A helical minibinder against a Novosphingobium AIG2-like protein

The starting design is a 64-residue minibinder that lays its second and third helices across strands and loops of its target, a gamma-glutamylcyclotransferase AIG2-like domain-containing protein from Novosphingobium.

Target sequence: MNAPRRFFFYGTLLAGMETALTRRIHAHLRVLGPAQVRGRLVAICDPDGWYPALLPGEGRVIGMLYAARPSFTRATLGELDAYEGCSSRTHGAGEYRRAAIGARLDDGRCRAAQAYRYARPLPRGSLELPGGDFARWLVDTGASSFRQA

Starting binder: MTDEEVEETFKELVRLLKSGKKTEDEMDEMLVDFFTSVTASPKLYKKFESMQNELLKLLWEVFN

The two are predicted to dock like this:
């Protein structure tokens, strides 16, 4: 069993072992490796920092592919959905929707997985990231990423 | 590809997943090819998005 228990992350959860919640979620995941998906990446500006939005399109978006460990339960999925779906009080709950996606690992292997796609109209001030790499963009610009407690 | 072809392709993938005749790597290649095709087109992705709950549930059952 793999496809429904694989997750592609391209945003703040990649960086984040910084809260008890994100550490708990990551304890149930195993890294498969760096990967890309087809799509369009946008950075959304919030007073508490930037966060990424994955949209359909012909571009490429860079992130990390994970597999759920046997300890990953439906309760774990619920916590992950809540964390990823409620990214900002300014934009409200339900900003993201979990959806099936095709990932290509850097070593060439293809893996069906799930990702959190942006499900609302983009806010004003959103910035296209044509390079598709949110983590690299943060480093290059010095921008702060959004975090949830 | 049309909305009807997206639905037809999804139904065929479901049939193949349930058949047990493909390896996990073969299934992953087929799924990635399909998902990549529909993700490149916002119009096709809207139809595909409407099918997500059923697809994710089935993938859980097949690969569980």
């Amino acid at each position: 069993m793999n496809a429904p228990r694989r997750f592609f992350f391209y945003g703040t959860l990649l960086a984040g072992m910084e809260t008890a919640l994100t550490r708990r979620i990551h304890a149930h995941l195993r890294v498969l490796g760096p990967a890309q998906v087809r799509g369009r990446l946008v950075a959304i500006c919030d007073p508490d920092g930037w966060y990424p939005a994955l949209l359909p399109g012909e571009g490429r978006v860079i992130g990390m592919l994970y597999a759920a460990r046997p300890s990953f339960t439906r309760a774990t999925l619920g916590e992950l959905d809540a964390y990823e779906g409620c990214s900002s009080r300014t934009h409200g709950a339900g900003e993201y929707r979990r959806a099936a996606i095709g990932a290509r690992l850097d070593d060439g292997r293809c893996r069906a997985a799930q990702a959190y796609r942006y499900a609302r109209p983009l806010p004003r001030g959103s910035l296209e990231l044509p390079g598709g790499d949110f983590a690299r963009w943060l480093v290059d610009t010095g921008a702060s990423s959004f975090r949830q407690a | 590809m049309t909305d009807e072809e997206v639905e037809e392709t999804f139904k065929e993938l479901v049939r193949l997943l349930k058949s047990g005749k493909k390896t996990e790597d073969e299934m992953d290649e087929m799924l990635v090819d399909f998902f990549t095709s529909v993700t490149a087109s916002p119009k096709l992705y809207k139809k595909f998005e409407s099918m997500q709950n059923e697809l994710l549930k089935l993938l859980w059952e097949v690969f569980n």

On helix 2, Asp25 and Asp28 form salt bridges with target Arg111 and Arg6, respectively, while Leu31, Val32 and Phe35 cover target residues Ala100 to Gly102 and Cys110 to Ala112. On helix 3, Tyr45 meets target Pro56 and Arg117, Glu49 pairs with target Arg97, and Trp60 and Phe63 rest against the target's N-terminal segment. All structures and outcomes here come from computation, not from experiment.

1. Predicted binding with Trp60Phe + Phe63Tyr improves over the start. The smaller ring at position 60 keeps target Arg5 but releases Pro4, and Tyr63 makes no lasting contact where phenylalanine touched target Ala3. Elsewhere, binder Glu24 gains a salt bridge to target Arg6, and binder Ala40 and Phe48 reach target Arg38 and Ala100. The benefit may come from this resettling, though neither substitution can be credited alone. This mutant becomes the incumbent, the best design so far and the base for further substitutions.

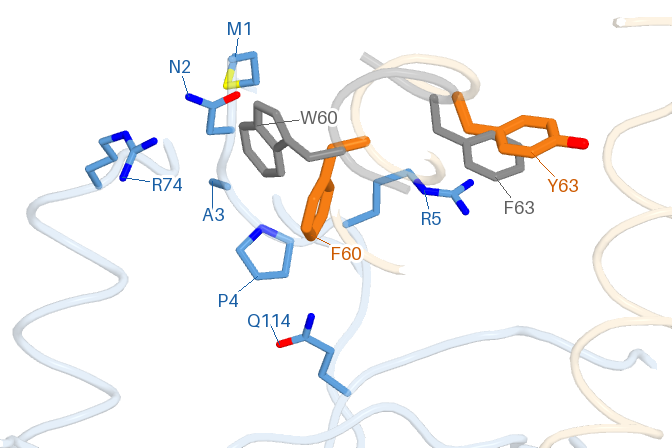
Trp60Phe + Phe63Tyr near target Ala3, Pro4 and Arg5, with old side chains gray, new ones orange and target residues blue. The close-ups each come from a single predicted structure, whose polar contacts are dashed; the discussion ignores those that don't recur across predictions.

2. For the Asp28Lys mutant, the modelled interface is far worse than the incumbent's. Asp28 pairs with target Arg6, lies against Arg111 and hydrogen-bonds to the Ala112 backbone. With lysine, the binder cannot be placed reliably. A positive charge between arginines is probably repelled, and lysine's side chain cannot accept a hydrogen bond as a carboxylate does. The incumbent stays.

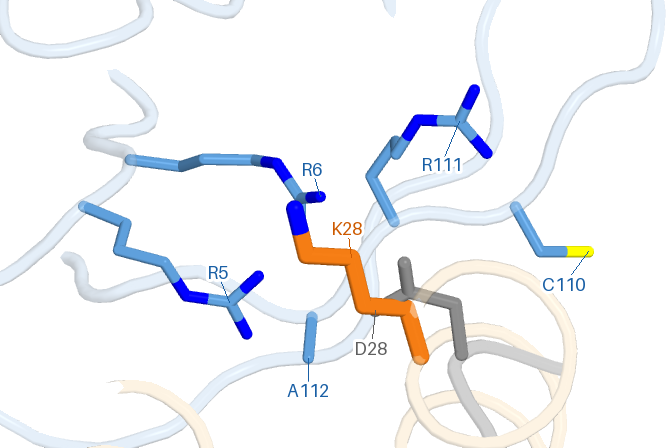
Asp28Lys, overlaid on the incumbent's pose, near target Arg6, Arg111 and Ala112.

3. Asp28Leu + Phe60Val makes the design a far poorer predicted binder. No dependable arrangement emerges, so the new contacts are unknown. Leucine cannot reproduce aspartate's bonds to target Arg6 and Ala112, and valine offers target Arg5 less surface than phenylalanine. Losing the carboxylate is a likely cause, but the substitutions are not separated here. Neither is kept.

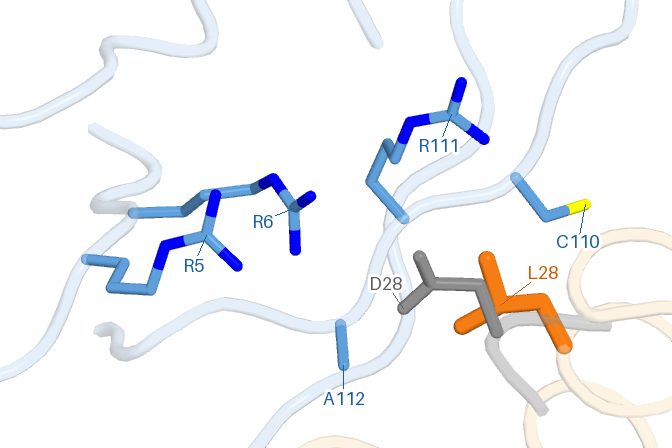
Asp28Leu beside target Arg6, Arg111 and Ala112.

4. Asp28Lys + Leu31Phe is expected to weaken the complex greatly. Binder Asp28 and Leu31 both contact target Ala112 in the incumbent, whereas this mutant has no well-defined placement. Lysine was already very damaging alone, so the result says little about phenylalanine, except that it fails to compensate. The pair is dropped.

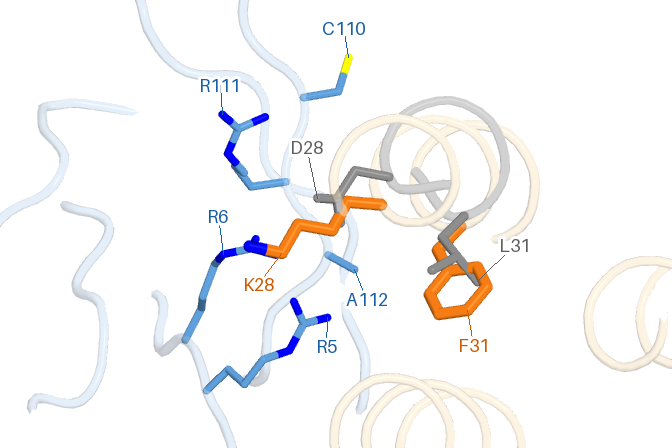
Asp28Lys + Leu31Phe, overlaid on the incumbent's pose, with target Arg6, Arg111 and Ala112.

5. The verdict on Asp33Glu is essentially unchanged predicted binding. Asp33 forms a salt bridge with target Arg104, but the longer glutamate finds no regular partner. Binder Glu24, Ala40 and Pro42 also lose their links to target Arg6, Arg38 and Pro56, respectively. These interactions therefore seem dispensable in this design. Asp33 is retained.

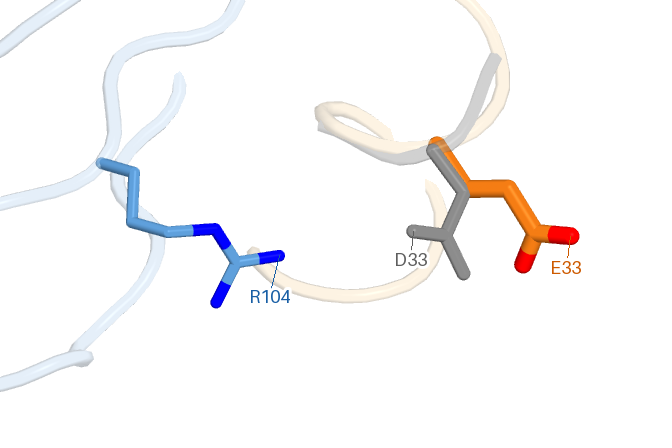
Asp33Glu next to target Arg104.

6. Computed binding with Glu49Ala + Leu56Glu holds about level. Alanine gives up the salt bridge to target Arg97, while Glu56 exchanges leucine's packing against target Ala100 and Gln114 for a salt bridge to Arg5. Binder Glu24, Ala40 and Pro42 lose the same contacts as in mutant 5. The new charge pair may offset the old, or neither may matter much. The incumbent stands.

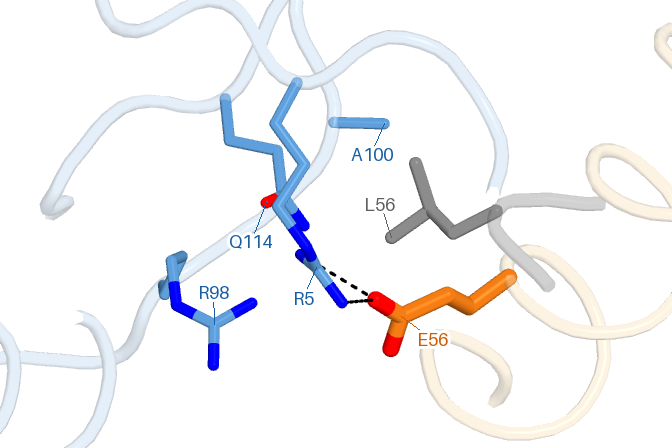
Leu56Glu among target Arg5, Arg98, Ala100 and Gln114.

7. For the Leu56Phe mutant, the interface is predicted to bind much as before. The ring keeps target Gln114 and touches Arg98 and Ala99 in place of Ala100. There appears to be room for a larger hydrophobic side chain, but no reward for it, and Leu56 remains.

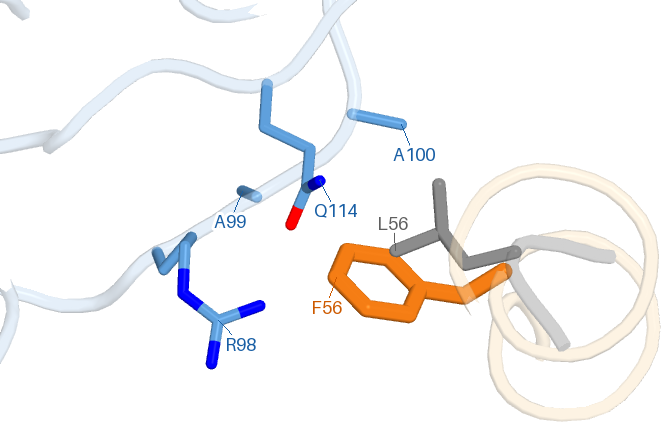
Leu56Phe with target Arg98, Ala99, Ala100 and Gln114.

8. Asp28Ile makes the design bind far worse in the prediction. Isoleucine can form neither the salt bridge to target Arg6 nor the hydrogen bond to Ala112, and the binder's position becomes uncertain. Because this lone substitution adds no positive charge, it suggests that repulsion is not the whole story of Asp28Lys: the aspartate's own bonds probably matter. The mutant is set aside.

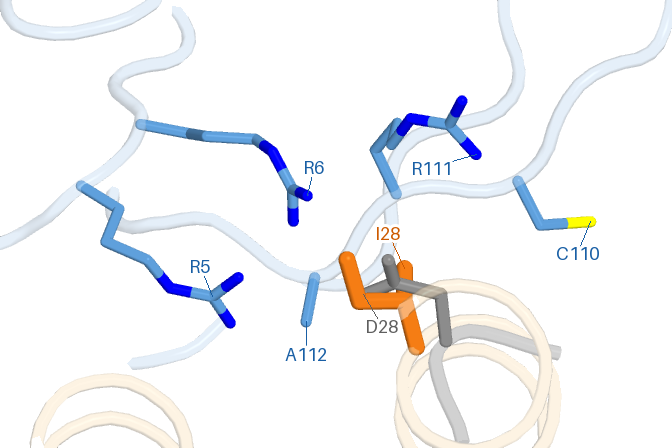
Asp28Ile, overlaid on the incumbent's pose, near target Arg6, Arg111 and Ala112.

9. Val32Lys is expected to weaken the complex severely. Valine nestles against target Gly102, Arg104, Cys110 and Arg111, while the lysine mutant yields no trustworthy docking. A compact nonpolar group plausibly suits this close approach to the strands, where lysine would have to fit a long, positive side chain between arginines. Val32 is kept.

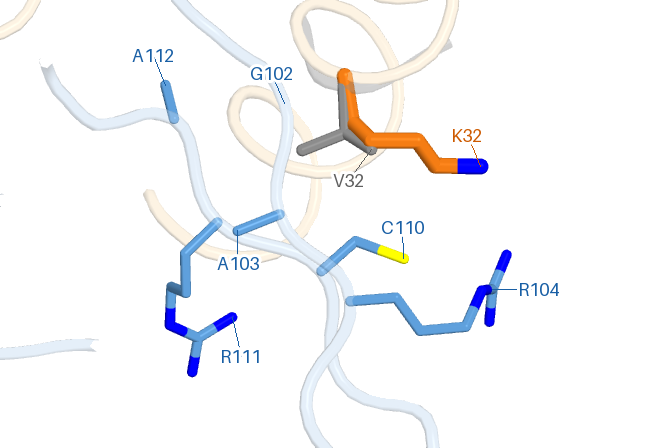
Val32Lys facing target Gly102, Arg104, Cys110 and Arg111.

10. The verdict on Tyr45Ile is improved predicted binding. Isoleucine still touches target Pro56 and Arg117, although tyrosine's hydrogen bond to Arg117 is gone. Along helix 3, Glu49 gains packing against target Arg97 and Ala99, Phe48 leaves target Ala100, and Asn53 takes over from Gln52 in hydrogen-bonding to that alanine's backbone. The smaller side chain may let the helix settle more favorably. This mutant becomes the incumbent.

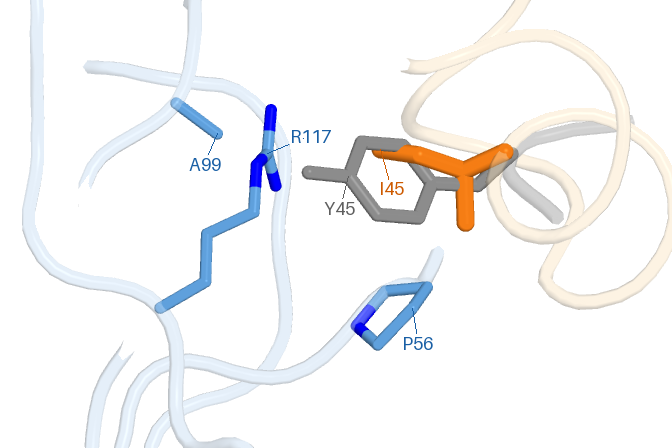
Tyr45Ile beside target Pro56, Ala99 and Arg117.

11. Modelled binding with Asp28Lys + Phe35Tyr worsens sharply. In the incumbent, Phe35 covers target Ala100, Ile101, Gly102 and Ala112; the mutant has no reliable bound structure. A hydroxyl could be awkward on that nonpolar patch, but Asp28Lys alone caused a large loss earlier, so tyrosine cannot be judged. Neither substitution is carried forward.

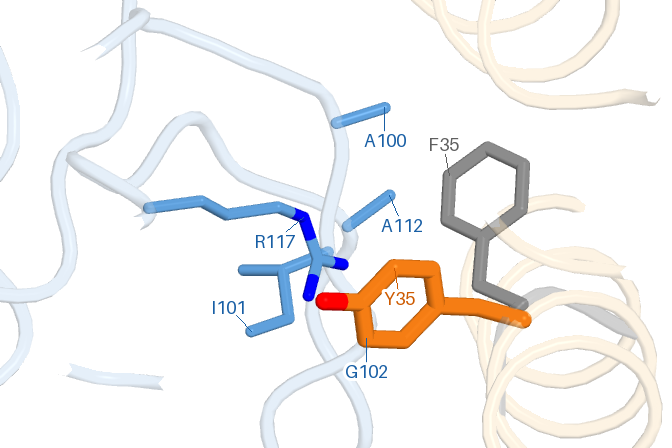
Phe35Tyr, overlaid on the incumbent's pose, with target Ala100, Ile101, Gly102 and Ala112.

12. For the Asn64Asp mutant, computed binding is about the same as the incumbent's. The binder's terminal asparagine rests against target Pro4, whereas aspartate only grazes target Met1, Asn2 and Pro4. Binder Phe60 also loses touch with target Arg6. Contacts between these chain ends probably contribute little, and Asn64 stays.

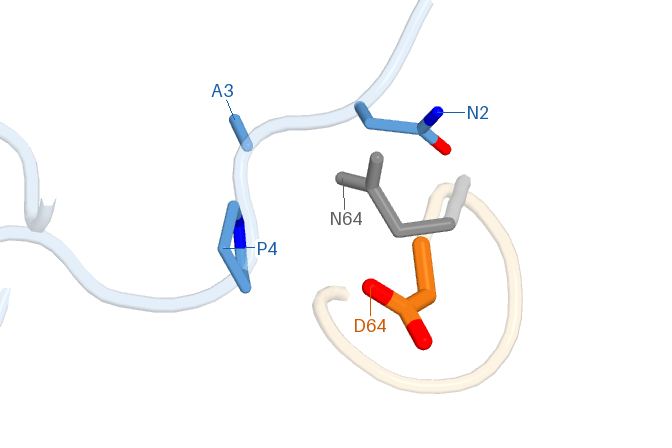
Asn64Asp near target Asn2, Ala3 and Pro4.

13. Phe35Trp + Ala40His makes the design a much weaker predicted binder. Both substitutions add bulk, one over the target patch around Gly102 and the other where alanine meets target Arg38, and no convincing placement results. Either larger ring might hold helix 2 away from the surface, but the blame cannot be divided. Both are discarded.

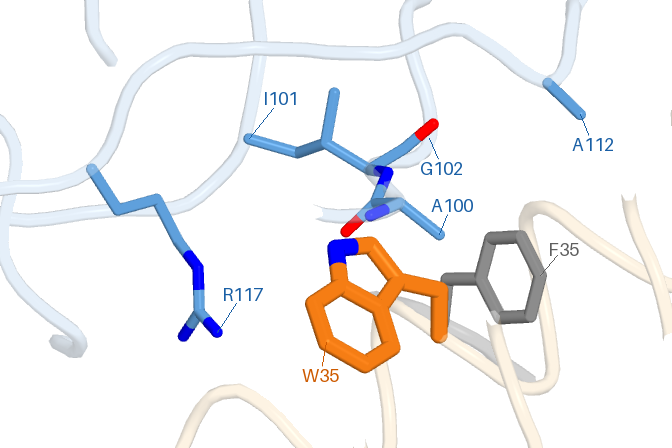
Phe35Trp with target Ala100, Ile101, Gly102 and Ala112.

14. Ala40Ser + Pro42Arg is expected to leave the complex about as stable as before. Serine trades alanine's contact with target Arg38 for a light brush with Pro56, Gly57 and Glu58. Binder Arg42 meets target Pro56 just as proline did, and binder Glu49 loses a salt bridge to target Arg117. This turn between the helices seems to tolerate the pair, but the incumbent is retained.

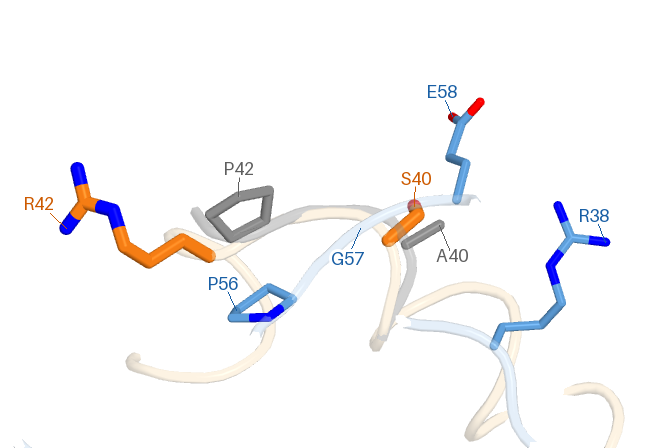
Ala40Ser + Pro42Arg beside target Arg38, Pro56, Gly57 and Glu58.

15. Predicted binding with Phe60Met + Asn64Ser holds roughly steady. Phe60 lies against target Pro4, Arg5 and Arg6; methionine keeps Arg5 and adds a main-chain hydrogen bond with target Ala3. Ser64 moves from target Pro4 to Met1 and Asn2, hydrogen-bonding to the Met1 backbone. The new bonds bring no net gain, perhaps because the target's N-terminus is flexible. Neither substitution is adopted.

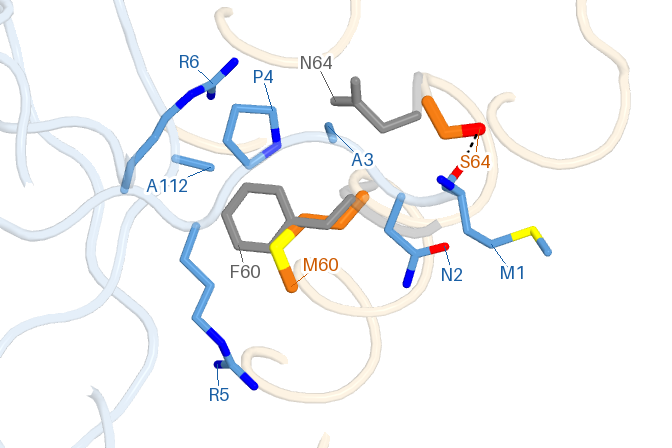
Phe60Met + Asn64Ser along target residues Met1 to Arg6.

16. For the Asn53Ala + Leu56Phe mutant, the modelled interface is far worse. Alanine loses the hydrogen bond to the target Ala100 backbone, while Phe56 keeps leucine's target neighbors Ala100, Ala112, Ala113 and Gln114. Binder Gln52 picks up the Ala100 bond, but binder Thr39 loses its hydrogen bonds to target Gly57 and Arg117, and binder Glu49 leaves target Ala99. The neutral result of mutant 7 points toward Asn53Ala as the cause, although Leu56Phe was tested there before Tyr45Ile rearranged the contacts of helix 3. The incumbent stays.

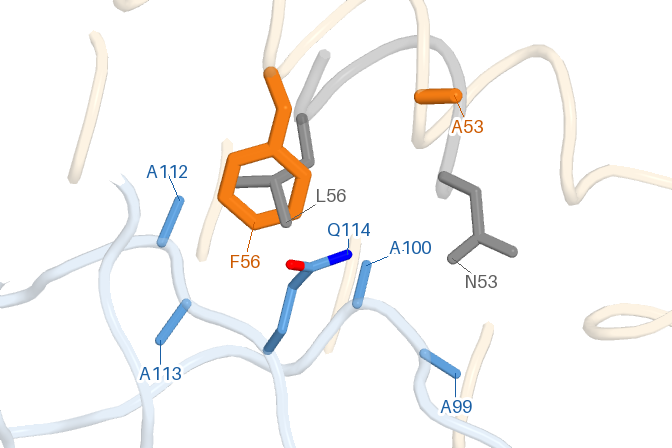
Asn53Ala + Leu56Phe near target Ala100, Ala112, Ala113 and Gln114.

17. Thr36Asp + Phe60Asp makes the design a better predicted binder. Asp36 preserves threonine's contact with target Arg38 and adds salt bridges to target Arg60 and Arg104. Binder Asp60 gives up target Pro4 and Arg6 but stays against Arg5, now with a salt bridge. Binder Glu24 also pairs with target Arg5, binder Ala40 reaches target Glu58, and binder Asn64 leaves target Pro4. Matching acids to arginines probably explains the gain, though each substitution's share is unknown. Both are kept.

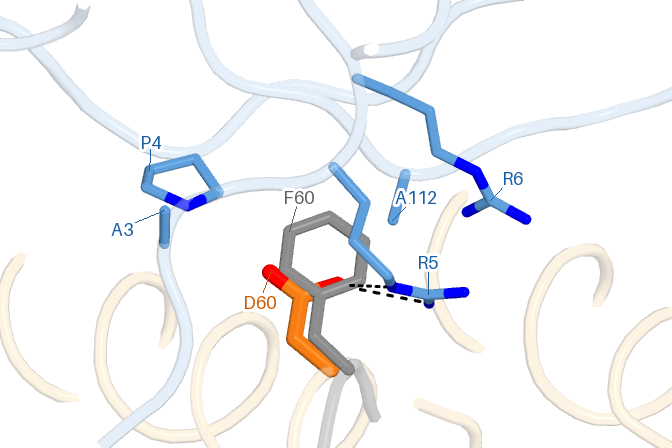
Phe60Asp beside target Pro4, Arg5 and Arg6.

Mutant 17 is the best design overall. It differs from the start by Thr36Asp + Tyr45Ile + Trp60Asp + Phe63Tyr and is predicted to bind far better, with a confidently modelled interface.

Final binder: MTDEEVEETFKELVRLLKSGKKTEDEMDEMLVDFFDSVTASPKLIKKFESMQNELLKLLDEVYN

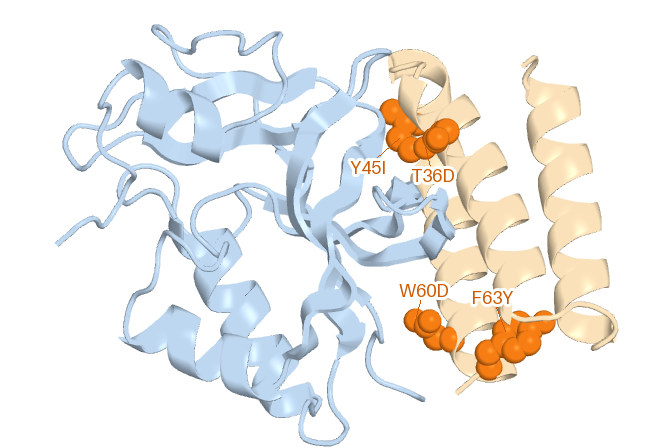
The final complex, with the target pale blue, the binder pale orange and side chains that differ from the start as orange spheres.

The predictions favor a binder that covers the target's small strand residues with nonpolar side chains and meets the surrounding arginines with acids. On helix 2, the clearest preferences are aspartate at 28, facing target Arg6 and the Ala112 backbone, and a compact hydrophobic residue such as valine at 32. On helix 3, isoleucine is preferred to tyrosine at 45. Binder Phe35 over the nonpolar patch, Asn53 bonding to the target backbone, and aspartates at 36 and 60 are also worth keeping, although their evidence comes from paired substitutions.

The predictions argue against lysine at binder positions 28 or 32, hydrophobic replacements for Asp28, enlarging positions 35 and 40 together, and combining Asn53Ala with Leu56Phe. The substitutions tried at binder positions 33, 42, 49 and 64 are tolerated but bring no expected gain.